The binder covers a stretch of beta strands and neighbouring loops on a glyoxalase from Balneolaceae, a surface that mixes methionines and tryptophans with polar and charged side chains. The binder is a 94-residue minibinder that meets it with three helices and a loop. All structures and outcomes here are computed predictions, not measurements.

Target sequence, possibly one domain of the protein: MSVKRIVPNIESETPQKSIAFYEEFIGLKIAMDMDWIITFISERNPTSQISVIRHDGSDVPHPDVSIEVDNVDQMFAKAKKQNIKIVYPITDEPWGVRRFFVSDPNGKIINILSHLE

Starting binder, our first lead: MEEIKKFVKRFDKFLKELLEETEDEKLKELAEKSLKLLKEVKKNLKNKEKLLELLDELVKVFNQKSEISPYFSPDAGEQMYRFKERVEKYFEEN

In silico complex, binder last:
């Protein structure tokens, strides 16, 4: 079981206002811009990414960090054994991801996911 | 509608730059497929059924395994799926 990617998700009421900061000051490129979410990526180091997201009011809590792992079921079993606080139950999502969210010791919400085969 | 046009414009630019820079054949194939889909999205902005079908194809493109280029968020599939939902709601309300 290994961690494949880590992406922070910055909550913002107006993601569009972050473009100058991340593109012009930091030097990232816009990979996707859907207005309510903008994904910024380092062209030379592509695993270095950040998302800026407007909360959409859904029942799914905003994840502060997304962590892709190669085996989400092993992570879920480990979380239950260690009594890690689960804040979103393990779910097969319609976009082909299996994920659950936990709360870390700092109160941050961590999205732990694997892509389904 | 402006959200769709902005998405298409910026994603098209990103994919074209990616094609110029990468030598990874799987990434080239993904980018080329996505660019073809974006061209069709641009042609079908007023056709709800076709537009949703095209966005669904984009969801499938980004619902790919960890071998997919690091150039896309692990959440890209969700982002595209949510975008499709927003487009669907737009047509239901307008």
């Amino acid at each position: 079981m290994s961690v494949k990617r880590i992406v922070p998700n910055i909550e913002s009421e107006t993601p569009q206002k972050s473009i100058a900061f991340y593109e012009e000051f930091i030097g990232l490129k816009i990979a996707m811009d859907m207005d309510w979410i903008i994904t910024f990526i380092s062209e030379r180091n592509p695993t270095s990414q950040i998302s800026v997201i407007r909360h959409d009011g859904s029942d799914v809590p905003h994840p502060d960090v997304s962590i892709e792992v190669d085996n989400v079921d092993q992570m879920f079993a480990k979380a239950k054994k260690q009594n890690i606080k689960i804040v979103y139950p393990i779910t097969d999502e319609p976009w082909g991801v299996r994920r659950f969210f936990v709360s870390d010791p700092n109160g941050k919400i961590i999205n732990i996911l694997s892509h389904l085969e | 509608m402006e959200e769709i046009k902005k998405f298409v414009k910026r994603f098209d630019k990103f994919l074209k730059e990616l094609l110029e820079e990468t030598e990874d054949e799987k990434l080239k194939e993904l980018a080329e497929k996505s660019l073809k889909l974006l061209k069709e999205v641009k042609k079908n902005l007023k056709n709800k059924e076709k537009l949703l079908e095209l966005l669904d194809e984009l969801v499938k493109v980004f619902n790919q395994k960890s071998e997919i280029s690091p150039y896309f968020s692990p959440d890209a599939g969700e982002q595209m799926y949510r975008f499709k939902e927003r487009v669907e709601k737009y047509f239901e309300e307008n």

Round 1 makes two changes in the binder's helix 4: M to L at position 80 and R to K at position 82. M80 rests on target M32 and M34, while R82 lies against target W36 and W95, near the like-charged R99. Which way does predicted binding move?

Result: Neither way. Both new residues keep the same partners, probably because each preserves the old chemistry.

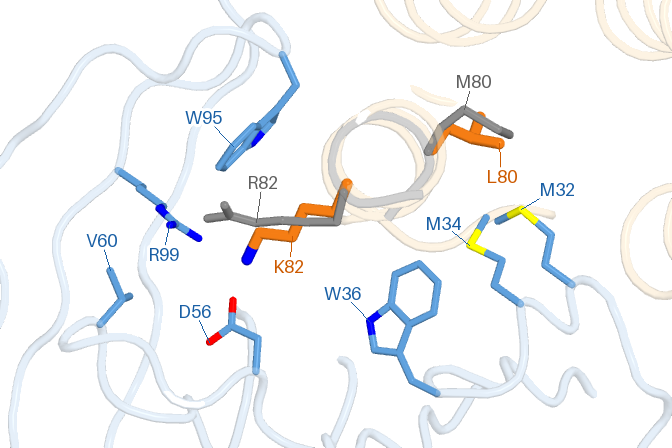
Changes M80L and R82K near target M32, M34, W36, W95 and R99, with old side chains gray, new ones orange and target residues blue. Throughout, dashed lines are the polar contacts of just the one model drawn; the description keeps to bonds found in a majority of the models.

Round 2 changes helix 1: R to V at position 10, F to Q at 11 and F to H at 14. R10 touches target I30 and forms a salt bridge with D33, F11 meets target M32, and F14 covers target A31 and I41. Tighter or looser?

Result: Neither, in the prediction. V10 touches target M32 and D33 without a salt bridge, Q11 only grazes the surface, and H14 keeps target A31. New hydrogen bonds from helix 3 may offset the losses.

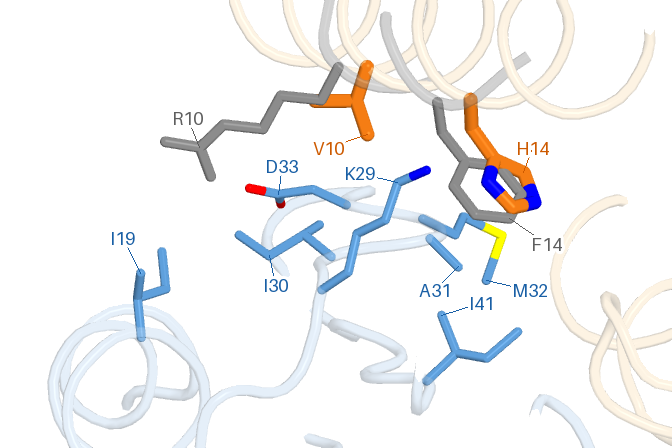
Changes R10V and F14H near target I30, A31, M32, D33 and I41.

Round 3 changes D to N at position 75, a loop residue hydrogen-bonded to target S66 and N111. Does this strengthen the hold?

Result: No, predicted binding stays roughly where it was. N75 bonds to target N9 and S66, suggesting that a neutral polar group can stand in for the acid.

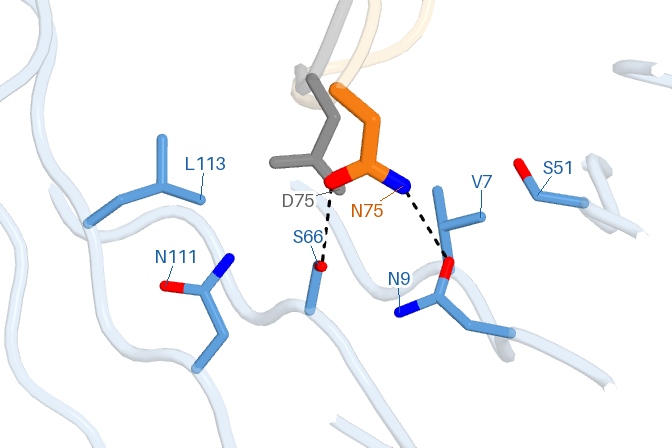
Change D75N near target N9, S66 and N111.

Round 4 changes E to M at position 21, where helix 1 brings a negative charge close to target E43. Should you prioritize this variant?

Result: No particular reason to, as predicted binding is about the same. M21 rests against target E43, so the repulsion it removes was probably minor.

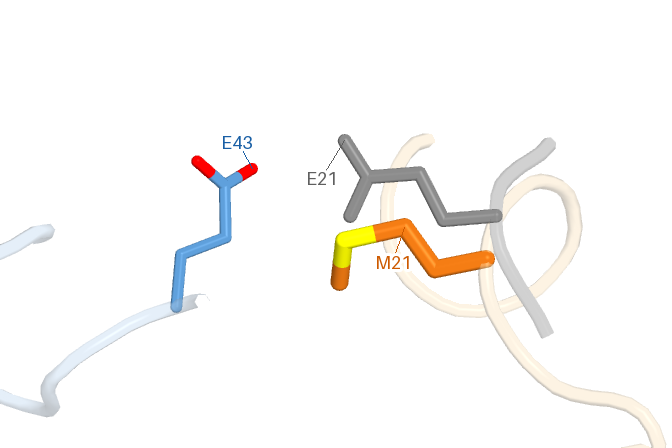
Change E21M beside target E43.

Round 5 changes A to Q at position 76 in helix 4, where alanine just brushes target M32. Would this tighten or loosen the grip?

Result: Likely neither, by the prediction. Q76 reaches target M32, but binder F11 loses that residue and binder Q79 loses its bond to target T39, perhaps an even trade.

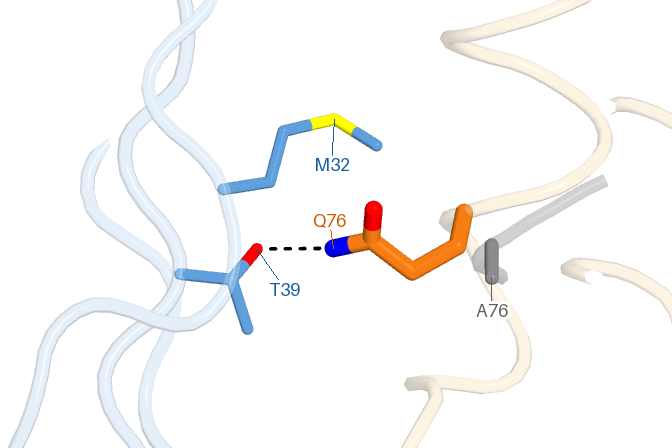
Change A76Q near target M32 and T39.

Round 6 combines R to K at position 10, P to D at 70 and D to N at 75. R10 pairs with target D33 and D75 with target S66 and N111. In the loop, P70 sits on target P46 and T47, its backbone bonded to Q49. In which direction does binding go?

Result: Downward, with binding predicted to deteriorate. K10 keeps the salt bridge and N75 bonds as in round 3. D70, however, leaves the proline's partners, bonding through its backbone to target R5 near the like-charged E68. The shifted pose may be the cost, though no single change can be blamed.

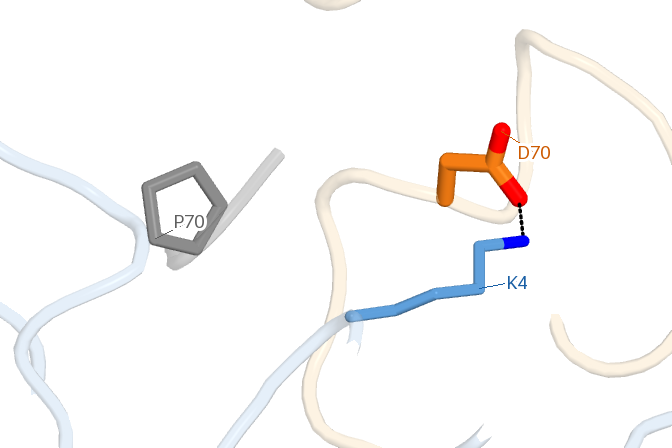
Change P70D near target K4, with the old binder laid onto the new pose.

Round 7 takes M to L at position 80 by itself, again over target M32 and M34. Is the binding tighter or looser?

Result: Neither, really, in the model. L80 touches both methionines, so either hydrophobic side chain seems to serve.

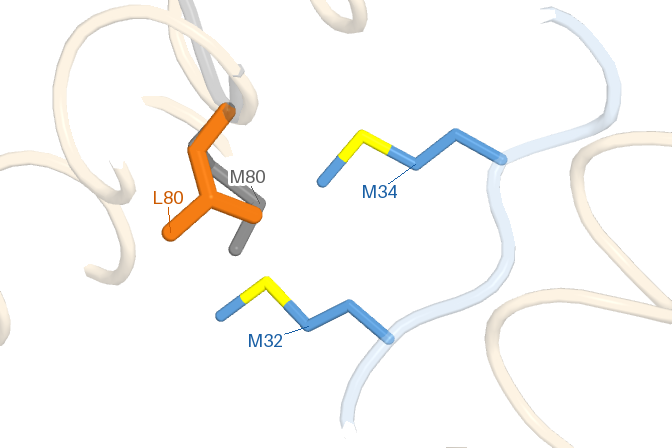
Change M80L against target M32 and M34.

Round 8 changes N to Q at position 63, S to D at 73 and F to I at 83. N63, in helix 3, touches target W95 and G96 and bonds to the W95 backbone. The backbone of loop residue S73 bonds to target Q49, and F83, in helix 4, lies on target M34. Do these strengthen the hold?

Result: No, predicted binding gets weaker. Q63 loses the backbone bond, D73 bonds to target S51 instead of Q49, and I83 moves to target W36. Giving up bonds that involve the backbone may loosen the fit, but the changes are not separated.

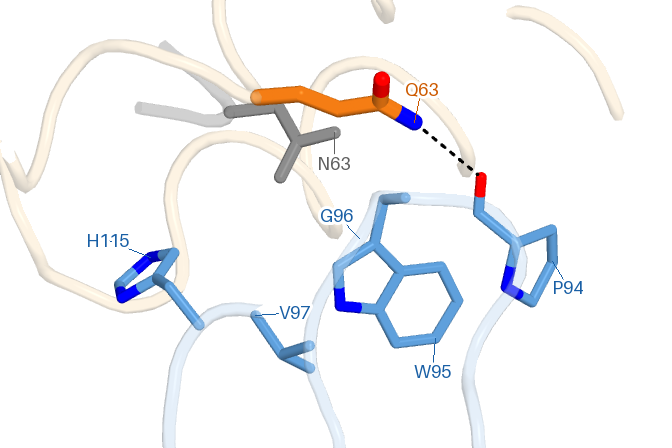
Change N63Q near target W95, G96 and H115.

Round 9 changes E to L at position 78 and Y to H at 81, both in helix 4. E78 touches target W95 and forms a salt bridge with R99, while Y81 covers target P94 and W95. Is this a variant to prioritize?

Result: No, predicted binding falls. Both residues still touch target W95, but leucine cannot pair with R99 and histidine offers a smaller ring. Either could explain the drop.

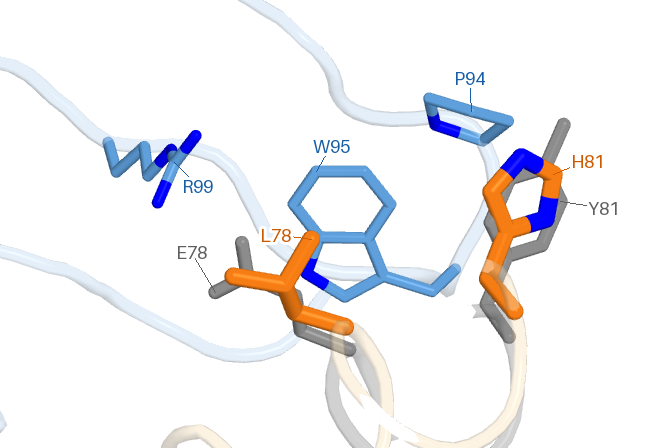
Changes E78L and Y81H near target P94, W95 and R99.

Round 10 changes R to Q at position 10, F to L at 14 and V to A at 59. R10 pairs with target D33, F14 covers target A31 and I41, and V59, in helix 3, touches target W95. Would the grip tighten or loosen?

Result: Neither is expected. Q10 loses the salt bridge, and L14 and A59 hardly reach the target. As in round 2, helix 3 gains hydrogen bonds that may compensate.

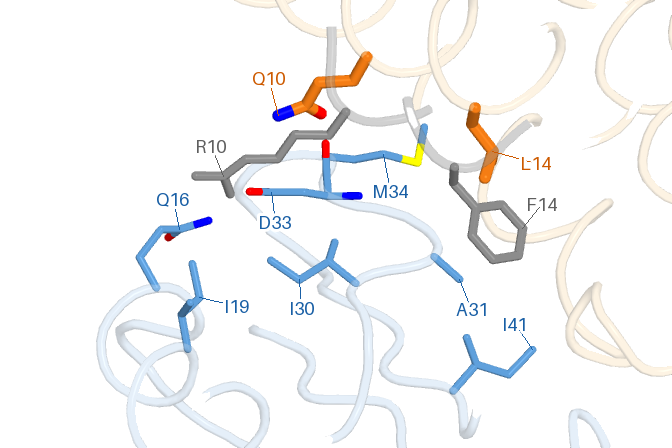
Changes R10Q and F14L near target I30, A31, D33 and I41.

Round 11 changes E to K at position 67, a helix 3 residue with no steady target contact. Which way does binding move?

Result: Upward. Predicted binding improves, and this becomes the current lead. K67 lies against target H115 and bonds to the L116 backbone, while binder S66 gains bonds to target R5 and H115. Lysine's length and positive charge may suit this end of the target, next to the acidic E117.

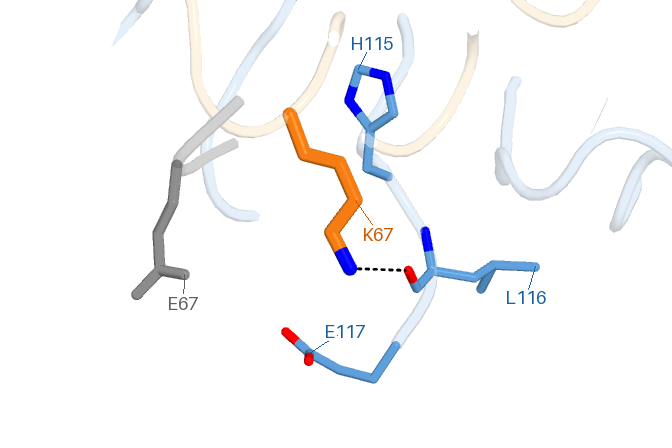
Change E67K near target H115, L116 and E117, with the old binder laid onto the new pose.

Round 12 changes F to Q at position 11 and Q to Y at 79. In the current lead, F11 only skims target A31, and Q79, in helix 4, touches target M32, M34 and I37. Tighter or looser?

Result: Tighter, by the prediction, so both changes join the current lead. Q11 bonds to the backbone of target A31. Y79 keeps the glutamine's partners and adds target W36, T39 and I53, and binder R82 gains a salt bridge with target D56. An aromatic ring plausibly fills this largely hydrophobic patch better, though neither change is tested alone.

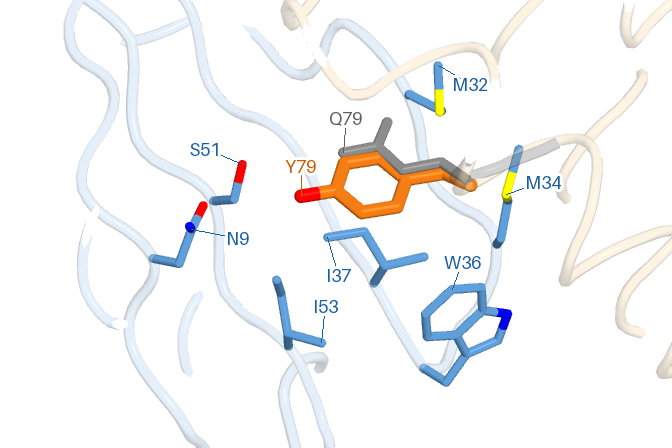
Change Q79Y among target M32, M34, W36, I37 and I53.

Round 13 changes only R to K at position 10, the partner of target D33. Does it strengthen the hold?

Result: No, modelled binding stays about level. K10 keeps the salt bridge, so the two basic residues appear interchangeable.

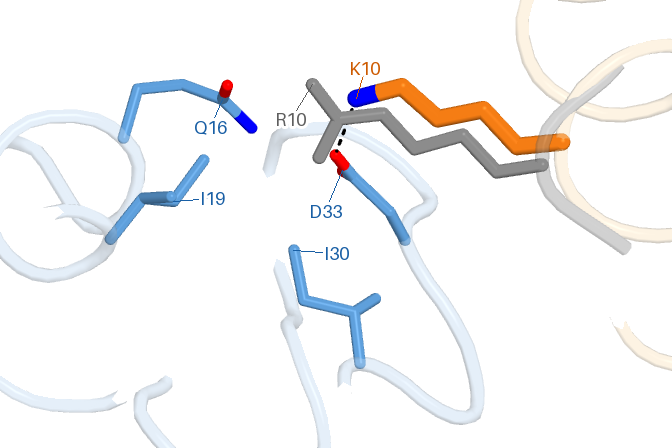
Change R10K near target I30 and D33.

Round 14 changes Q to F at position 11, P to F at 70 and R to N at 82. Q11 bonds to target A31, P70 sits on target P46 and T47, and R82 touches target W36 and pairs with D56. Should this variant take priority?

Result: No, binding is predicted to fall. F70 keeps the proline's contacts and adds target R5, but F11 cannot make the side-chain hydrogen bond and N82 loses the salt bridge. Those polar losses may outweigh the added packing.

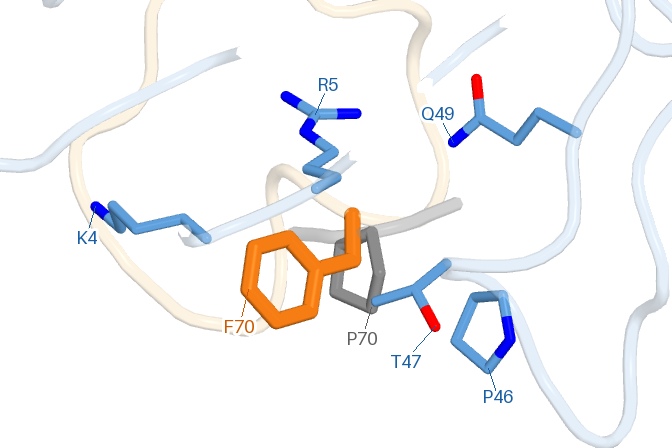
Change P70F near target R5, P46, T47 and Q49.

Round 15 changes P to M at position 74 and F to W at 83. Loop residue P74 nestles against target R5, V7, E68 and L113, and F83 lies on target M34. Will the grip tighten or loosen?

Result: The prediction has it loosening. M74 additionally reaches target I6, S66 and I67, and W83 adds target W36, yet binder Y79 loses W36 and binder S69 loses its backbone bond to target R5. The larger side chains may displace their neighbours.

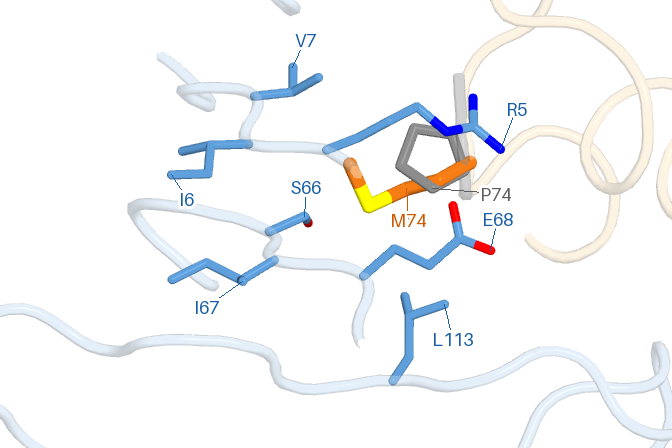
Change P74M among target R5, V7, S66, E68 and L113.

Round 16 changes P to F at position 74, in the same spot by target V7 and L113, and R to H at 86. R86, in helix 4, touches target W36 near the like-charged R54. In which direction does binding go?

Result: Sharply downward in the prediction. F74 still meets the target and H86 has no steady contact. Binder S69 again loses its bond to target R5, and binder D75 loses target S66. Proline may be holding the loop in shape, although both of its replacements come with another change.

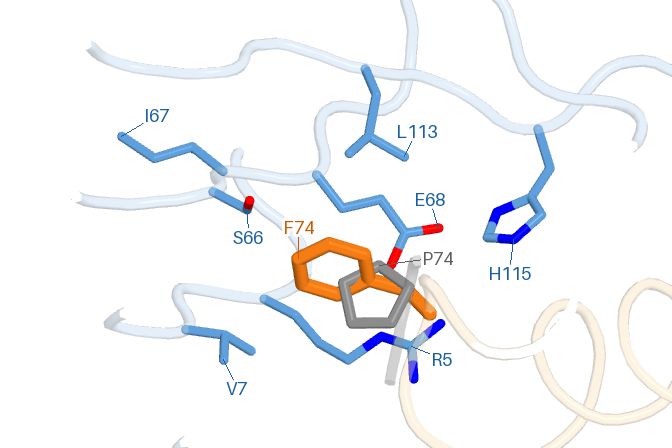
Change P74F among target R5, V7, S66, L113 and H115.

Round 17 changes R to K at position 10, E to K at 29 and P to D at 70. R10 pairs with target D33, binder E29 in helix 2 has no steady target contact, and P70 sits on target P46 and T47. Tighter or looser?

Result: Tighter, as modelled, and all three changes enter the current lead. K10 keeps the salt bridge and binder K29 stays clear of the target. Unlike in round 6, D70 retains the proline's contacts, including the backbone bond to target Q49, so its effect may depend on the surrounding sequence. The contacts do not explain the gain.

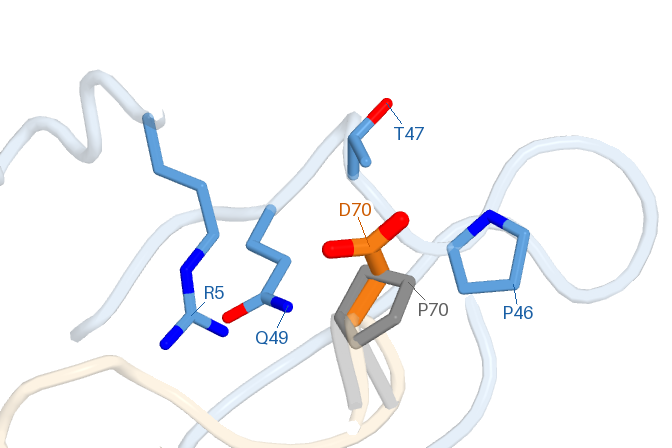
Change P70D near target R5, P46, T47 and Q49.

This last lead is the best design overall, with a confidently modelled interface and predicted binding far better than the start. It carries R to K at position 10, F to Q at 11, E to K at 29, E to K at 67, P to D at 70 and Q to Y at 79.

Final binder: MEEIKKFVKKQDKFLKELLEETEDEKLKKLAEKSLKLLKEVKKNLKNKEKLLELLDELVKVFNQKSKISDYFSPDAGEYMYRFKERVEKYFEEN

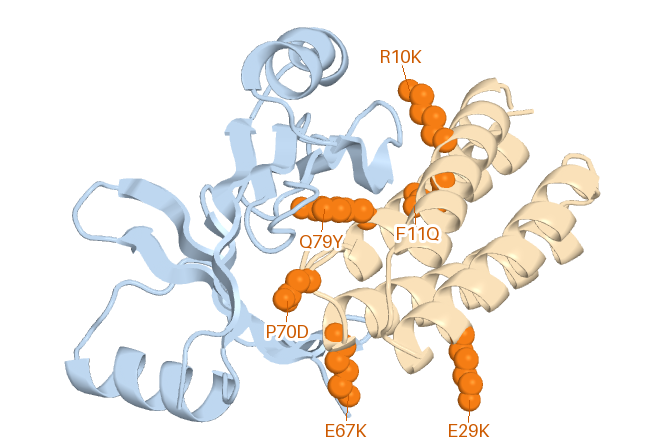
The whole final complex, with the target pale blue, the binder pale orange and the side chains that differ from the start as orange spheres.

What, then, does this target want? The predictions most clearly favor lysine at binder position 67, against target H115, the one gain traced to a single change. They also favor tyrosine at 79, on the patch around target M34, W36, I37 and I53, together with glutamine at 11 for the target A31 backbone.

The best design retains binder N63 for the target backbone at W95 and G96, an acid at 78 for target R99, an aromatic at 81 over target W95 and a basic residue at 82 near target W36 and D56. Its loop keeps S73 bonded to target Q49, the compact P74 against target V7 and L113, and a polar residue at 75 by target S66. Binder positions 10, 14, 21, 59, 76 and 80 appear more forgiving, and aspartate at 70 depends on context.

The predictions discourage bulky replacements for binder P74 and combinations that strip polar contacts from positions 63, 73, 78 or 82, though these warnings all rest on grouped changes. Touching more of the target does not by itself improve predicted binding, and the favored designs add contacts while keeping the loop seated.